User: What is the target, and where on it does the antibody sit?

Advisor: The target is the molybdopterin biosynthesis protein MoeB from Stappiaceae, possibly just one domain of it. The site combines a partly hydrophobic stretch near the N-terminus with a later helix rich in lysine and arginine.

User: Here are the starting sequences, with each antibody chain numbered sequentially.

Target: MKISKLFSLFARFDRLSPGDAYEGSLRGDVTIIDVRTPNEWKATGSPKSSRRICQNDKDFEAAVLGLLEAAPDTTLALSCLSGSRAKSAARRLRKVGLTNLKIVEGGISKWVQGGLPVDT

Antibody Fv: VH: EVQLVESGAEVKKPGSSVKVSCMASGGTFSRLALSWVRQAPGQGLEWMGGIFALTGIINYAQKFQGRVTITADASTSTVYMELSSLRSEDTAVYYCARLVDSDNDDYPSAIMDVWGQGTTVTVSS VL: QSALTQPASLSGSPGQSITISCSGSSSNDAMDYAISWYQQHPGKAPKLIIYDNSKRPSGVSDRLSGSKSGTTASLTISGLQAEDEADYYCSSLSRSEVGVFGGGTKLTVL

The two are predicted to dock like this:
């Protein structure tokens, strides 16, 4: 079955389990972005090796694009508390031309439940 | 706010080609995804193809594959649709429309929220 | 064959409610995705009136409502007025094409 490349602009986002996202980040294949607020970061920490870029910042898209200058082929895996904000953030990034986007399933909640390391 | 303005009406002979333009204003052209939709007299809407201006990614409807070409010119904020080997059945109004996604996490969607005024193309000998 | 099936015509009297159906064919994936609805008056471009199955763009009357259940989407127009007389198209996407339209429904207000 042929899938239109234009379809990908409107398709659902693929998900990564926290474990797969973590392993990918260690290999350099995945860049995890914690899109939550600074207060949430302070309260829980963030997924190990993640980049902290709040989706409410007016410069959100520009900050994410800046990450790709150093690693243009990386998969961007967006993480929030449980998943819904990460999907909203991914849609905003897709609207500025990014296509290699995935959602960290269950966000920081599932990350911690899985025993994965957290940066404070 | 995005607005789409199409080129003027065309009268063409069978076997020729037509190139309709769609000029976008009021937004960021590189973020524009745009589709072409036609409507023959008394008939329904028919999707012809679409383009994402930033990357040049294109999708054509199977019915028009091989006859339709969609291009974008960022310097003039204009998207073009060219239909070749025209037949009388190609007499129609040709619309451009902005493709956007919704913010719905549960259902993928593509919607056409802004439309050009339409370009009438008449194919007659 | 259209991927989305609508009745060709419907009619109603001023003040009544009517419902326009939109259903998918078993041969495509159009009903796996969100449905939008377009209203078109004679000589005019289509106008988006419902997206994401049930949401209204700014400026669209709350007399128009959409829903989707199973393999059927519905557009309901309550309190029919003369201005509602138009053609209505449901639309979705598919993996092979990002624009899929139903055949259209001509609504007459008598």

What are the comparisons based on?

Advisor: All structures and outcomes here are computed, and none has been confirmed by experiment. Each variant is compared with the parent sequence, meaning the best design up to that point.

User: What does heavy-chain N59P do?

Advisor: It is predicted to impair binding. In CDR-H2, Asn59 hydrogen-bonds to the target's Ser4 and rests against its Leu6, whereas the proline variant cannot be placed reliably. Proline lacks the amide and constrains the backbone, and either could matter.

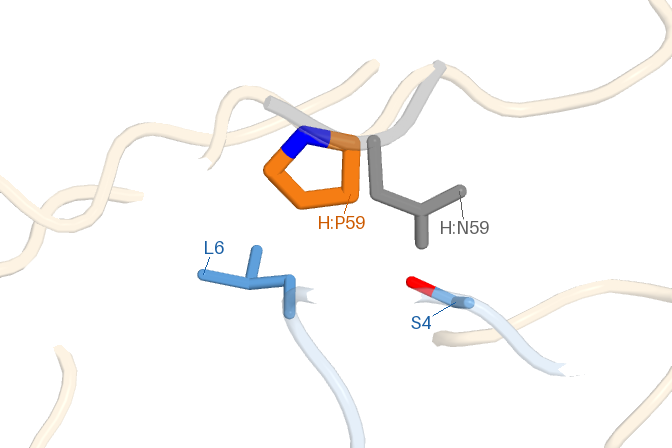
Heavy-chain N59P is overlaid on the parent pose near target Ser4 and Leu6, with the old side chain gray, the new one orange and target residues blue. These views use one predicted model apiece and draw its polar contacts as dashes; the text follows the consensus of the predictions, so the two can differ.

User: And heavy-chain G50F?

Advisor: Predicted affinity is lower. Gly50, at the start of CDR-H2, only grazes the target's Leu6, and with phenylalanine the binding mode becomes uncertain. There may be no room for a ring here.

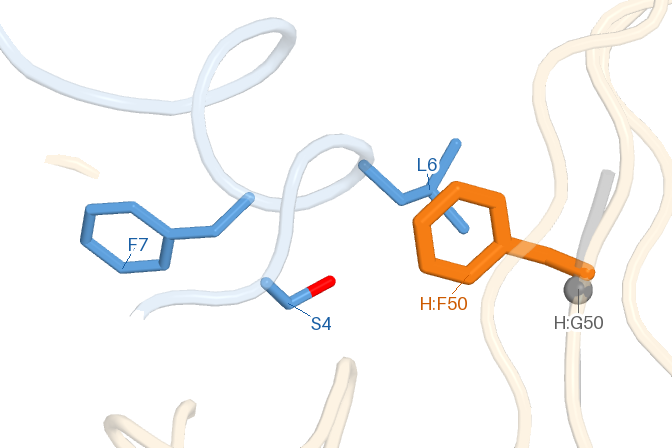
Heavy-chain G50F is overlaid on the parent pose near target Ser4, Leu6 and Phe7.

User: How does heavy-chain A110P fare?

Advisor: This substitution is predicted to be damaging. Ala110 in CDR-H3 lies against the target's Phe10, and no dependable pose emerges with proline. Its ring may distort the loop where a small side chain fits well.

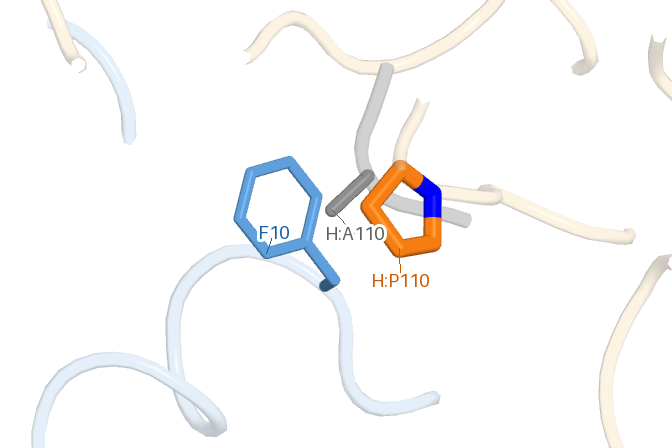
Heavy-chain A110P is shown with target Phe10.

User: What about heavy-chain R31Q?

Advisor: It is predicted to improve binding. Arg31 in CDR-H1 touches the target's Val96, while glutamine leans on its Lys95. Removing a positive charge beside a basic helix plausibly eases repulsion. The gain comes despite losing the hydrogen bond from heavy-chain Asn59 to target Ser4 and the salt bridge from heavy-chain Asp101 to target Lys95. This variant becomes the parent sequence.

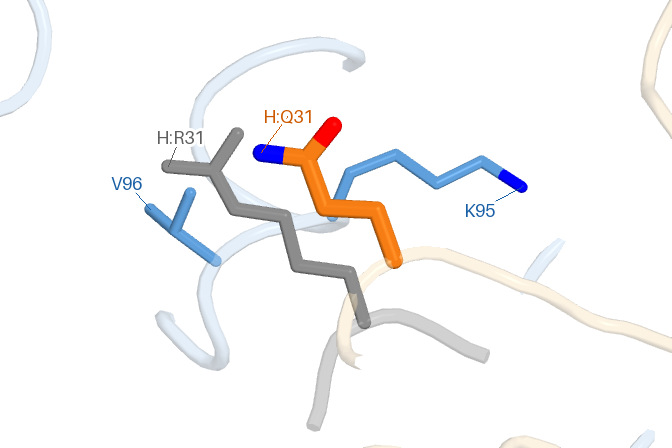
Heavy-chain R31Q is shown with target Lys95 and Val96.

User: What happens with heavy-chain G50S?

Advisor: Predicted affinity is much lower. Glycine's faint contact with the target's Leu6 gives way to an unreliable pose. Serine is small, so perhaps any side chain is too much here, or the backbone needs glycine's flexibility.

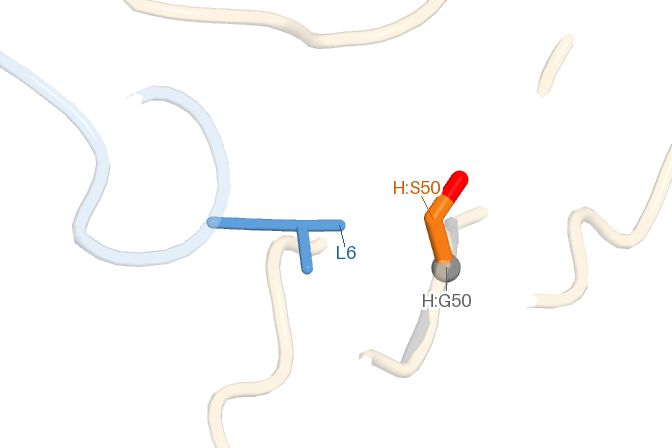
Heavy-chain G50S is overlaid on the parent pose beside target Leu6.

User: And heavy-chain G50A/L54I?

Advisor: The pair is predicted to be severely damaging. In the parent's CDR-H2, Gly50 is near the target's Leu6 and Leu54 covers its Val96, but the variant has no trustworthy placement. Alanine would fit the pattern at position 50, although isoleucine's branching could also contribute, and the two cannot be separated.

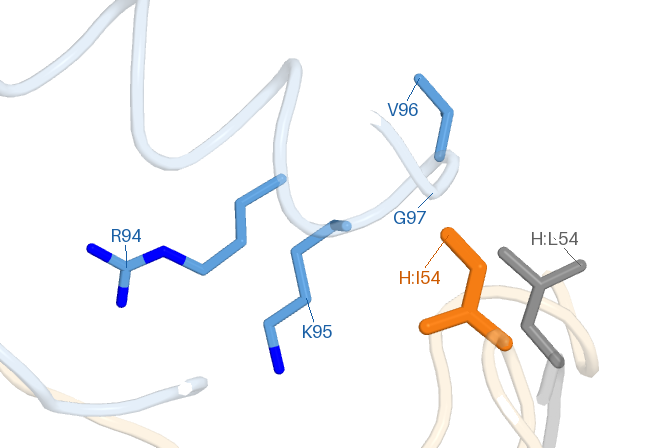
Heavy-chain L54I is overlaid on the parent pose near target Arg94, Lys95, Val96 and Gly97.

User: What comes of heavy-chain D103G/D105M?

Advisor: Together they are predicted to be advantageous. In CDR-H3, position 103 only brushes the target's Arg91 before and after. Asp105 touches target Lys87 and forms a salt bridge with Arg91, whereas methionine lies against target Phe13 and Arg91. Its flexible, nonpolar chain may suit the aromatic ring and the arginine's aliphatic stem.

Nearby, heavy-chain Asp106 gains a salt bridge with target Lys87 and heavy-chain Pro108 gains contact with target Ala11, while heavy-chain Asp101 leaves target Phe10. Neither substitution can be credited alone, and both enter the parent sequence.

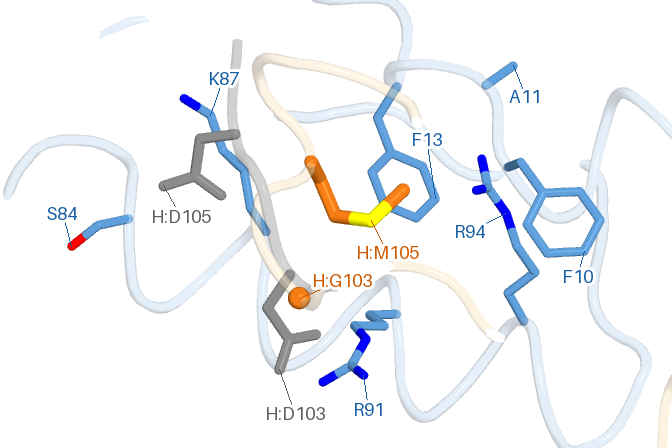
Heavy-chain D103G/D105M is shown with target residues including Phe13, Lys87 and Arg91.

User: What does heavy-chain G50S do in this background?

Advisor: It is again predicted to impair binding severely. Gly50 still just skims the target's Leu6, and serine again leaves the pose unresolved. The altered CDR-H3 does not appear to relax the constraint.

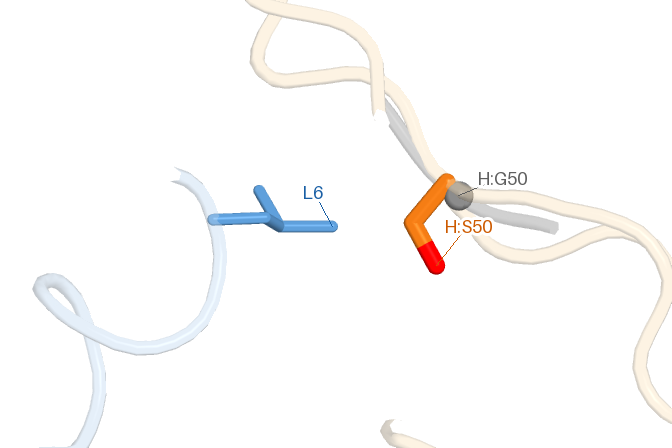
Heavy-chain G50S is overlaid on the updated parent pose beside target Leu6.

User: How about heavy-chain F52M?

Advisor: Predicted affinity falls sharply. Phe52 in CDR-H2 contacts the target's Leu9 and Lys95, and methionine reaches both too, though heavy-chain Gln31 loses touch with Lys95. The contacts hardly explain so large a drop. A rigid, flat ring may fill this space better than a flexible chain.

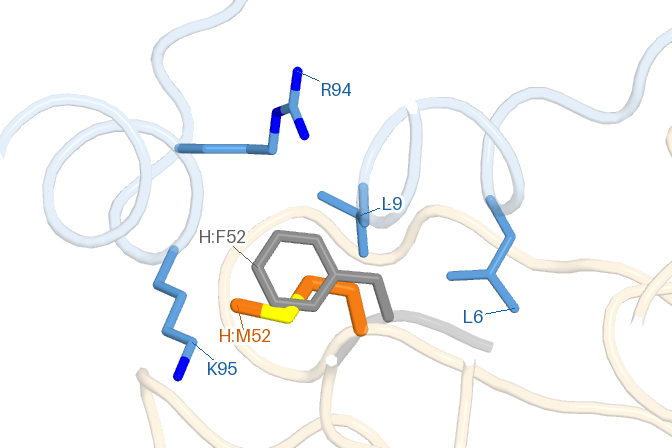
Heavy-chain F52M is shown with target Leu6, Leu9, Arg94 and Lys95.

User: And light-chain L93K?

Advisor: It is predicted to be highly damaging. Leu93 in CDR-L3 nestles against the target's Phe7 and Phe10, and with lysine the complex has no well-defined arrangement. Burying a charge against those rings is probably costly.

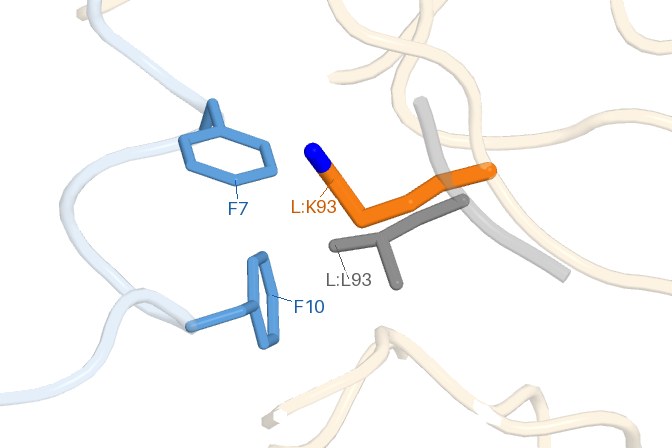
Light-chain L93K is overlaid on the parent pose near target Phe7 and Phe10.

User: What is the effect of heavy-chain L99A/M105W?

Advisor: Predicted affinity is far lower. In the parent's CDR-H3, Leu99 meets the target's Phe10, and Met105 meets its Phe13 and Arg91. The variant's pose is uncertain. Alanine could leave a cavity and tryptophan could crowd the site, but their effects are not separated.

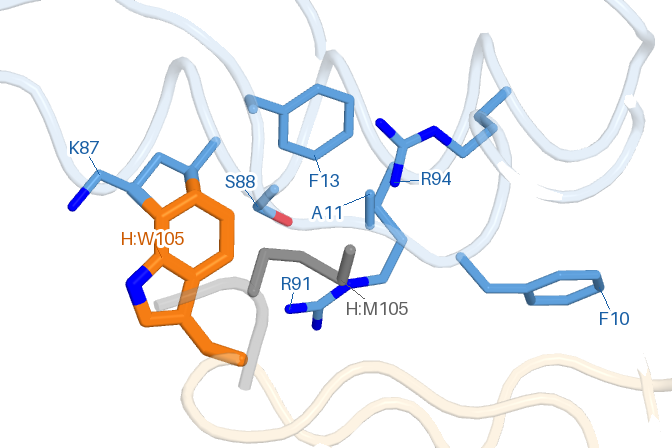
Heavy-chain M105W is shown with target residues including Phe13, Lys87 and Arg91.

User: How does heavy-chain L54P turn out?

Advisor: It is predicted to impair binding greatly. Leucine's contact with the target's Val96 disappears, and proline finds no consistent partner. Heavy-chain Gln31 also loses target Lys95, and heavy-chain Asp106 loses its salt bridge with target Lys87. Losing this hydrophobic contact, or reshaping CDR-H2, may loosen the hold on the whole helix.

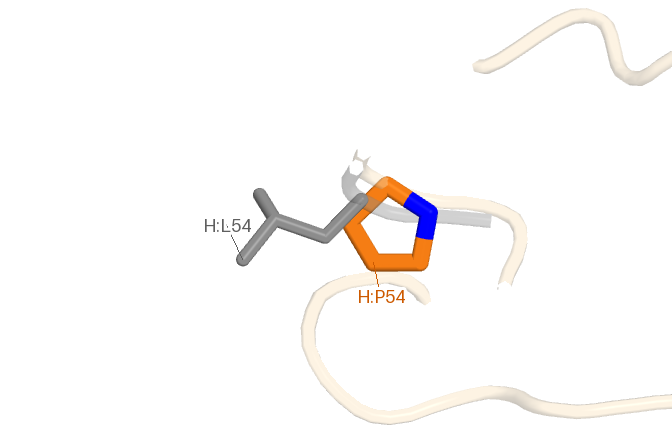
Heavy-chain L54P is shown with the parent overlaid on the variant's pose, with no target residue close enough to draw.

User: What about heavy-chain P108L?

Advisor: This one is predicted to be strongly damaging. Pro108 in CDR-H3 sits against the target's Ala11, while leucine reaches its Phe7, Ala11 and Arg12. Heavy-chain Asp101 also regains target Phe10, but the salt bridge from heavy-chain Asp106 to target Lys87 breaks. Proline may hold the loop in a shape that is worth more than the added contacts.

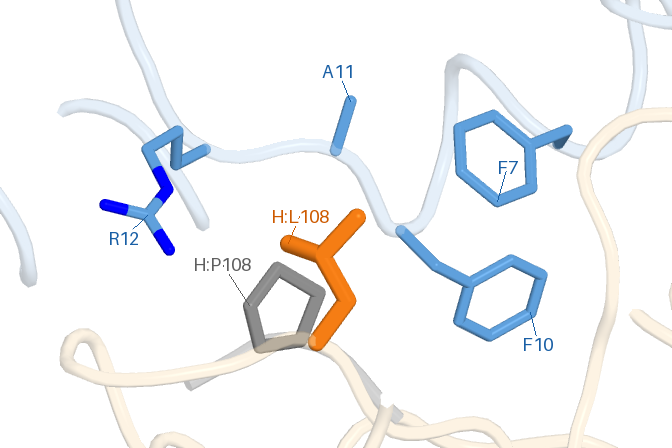
Heavy-chain P108L is shown with target Phe7, Phe10, Ala11 and Arg12.

User: And light-chain Y33T/R95T?

Advisor: Predicted affinity drops a long way. Tyr33 in CDR-L1 rests on the target's Phe7, a contact threonine does not maintain. In CDR-L3, Thr95 keeps arginine's contacts with target Ile3 and Phe7 and its backbone hydrogen bond with Ser4, but loses Met1. Heavy-chain Asp106 also loses its salt bridge with target Lys87. The missing aromatic contact is a plausible cause, though neither substitution is tested alone.

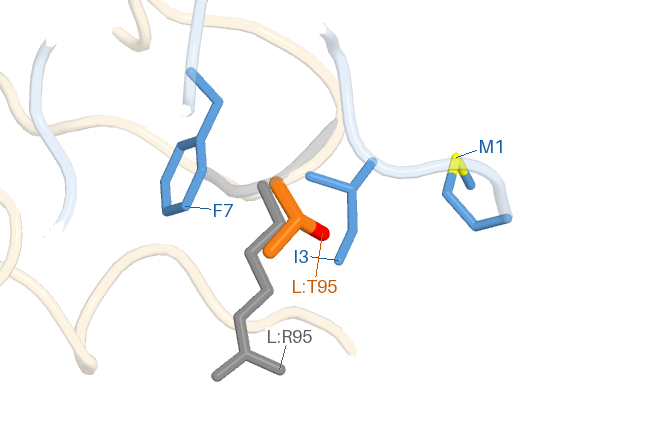
Light-chain R95T is shown with target Met1, Ile3 and Phe7.

User: What does heavy-chain L99I do?

Advisor: It is predicted to impair binding substantially. Leu99 in CDR-H3 touches the target's Phe10, and the isoleucine variant settles into no reliable pose. The two are equally large and similarly hydrophobic, so shape probably matters, with isoleucine branching closer to the backbone.

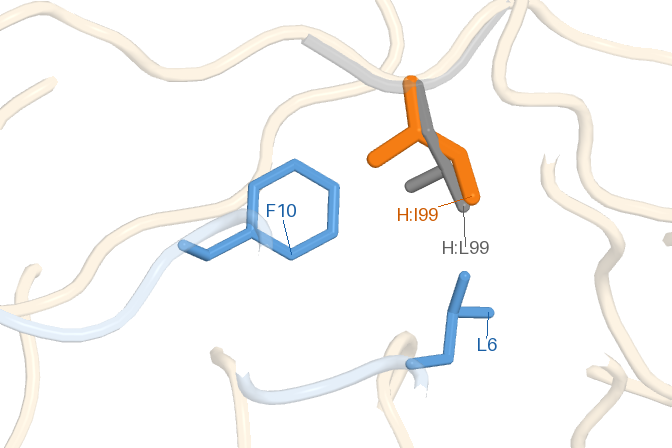
Heavy-chain L99I is overlaid on the parent pose near target Leu6 and Phe10.

User: And heavy-chain Y107L?

Advisor: Predicted affinity is higher. Neither tyrosine nor leucine at this CDR-H3 position makes lasting contact with the target, but neighboring heavy-chain Asp106 gains a backbone hydrogen bond to the target's Arg12. The benefit is probably indirect, through the loop's conformation. The substitution joins the parent sequence.

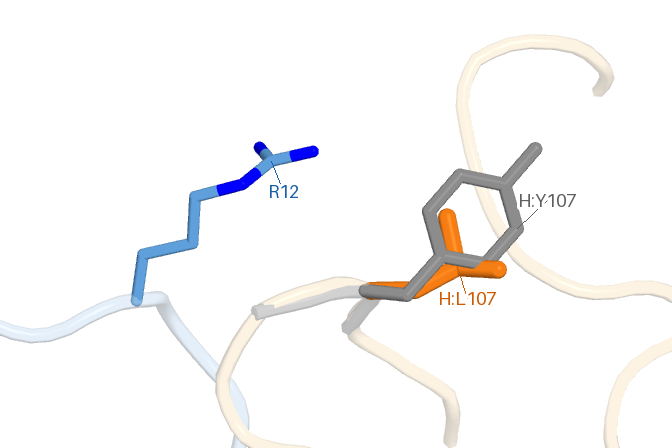
Heavy-chain Y107L is shown with target Arg12.

User: Which design comes out best overall?

Advisor: The one carrying heavy-chain R31Q/D103G/D105M/Y107L, with the light chain unchanged. Its predicted affinity is far higher than the starting design's, although the modelled interface is only moderately confident.

Final sequence: VH: EVQLVESGAEVKKPGSSVKVSCMASGGTFSQLALSWVRQAPGQGLEWMGGIFALTGIINYAQKFQGRVTITADASTSTVYMELSSLRSEDTAVYYCARLVDSGNMDLPSAIMDVWGQGTTVTVSS VL: QSALTQPASLSGSPGQSITISCSGSSSNDAMDYAISWYQQHPGKAPKLIIYDNSKRPSGVSDRLSGSKSGTTASLTISGLQAEDEADYYCSSLSRSEVGVFGGGTKLTVL

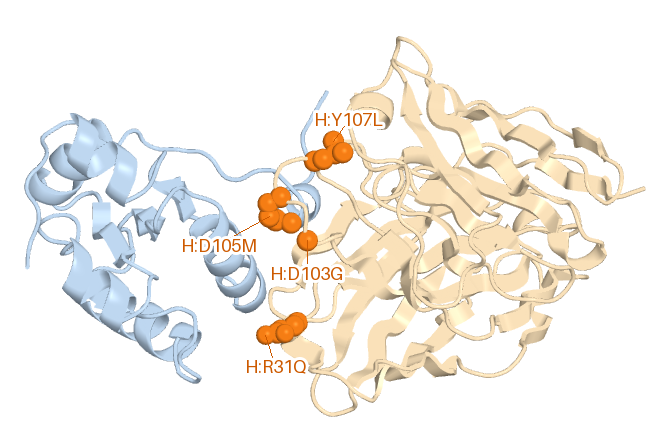
The final complex is shown with the target pale blue, the antibody pale orange and the side chains that differ from the start as orange spheres.

User: So what does this target want from a binder?

Advisor: The predictions favor well-fitted hydrophobic side chains around the target's Leu6, Phe7 and Phe10, supplied by light-chain Tyr33, Leu93 and Val98 and heavy-chain Ile57 and Ala110. Heavy-chain Leu99 is also worth keeping, though its contact with target Phe10 is not evident in the final model. Heavy-chain Phe52 provides a ring against target Leu9 and Lys95, heavy-chain Leu54 covers target Val96, and light-chain Arg95 makes a backbone hydrogen bond with target Ser4.

Along the basic helix, they favor neutral glutamine over arginine at heavy-chain position 31, with heavy-chain Asp101 and Asp106 pairing with target Arg91 and Lys87. Not every acid is needed, since heavy-chain Gly103 and Met105 together do better than two aspartates. Heavy-chain Leu107 and Pro108 seem to support a suitable CDR-H3 shape.

They disfavor replacing heavy-chain Gly50, introducing proline at heavy-chain positions 54, 59 or 110, and putting lysine against the target's Phe7 and Phe10. Even conservative hydrophobic swaps at heavy-chain positions 52 and 99 are predicted to be costly.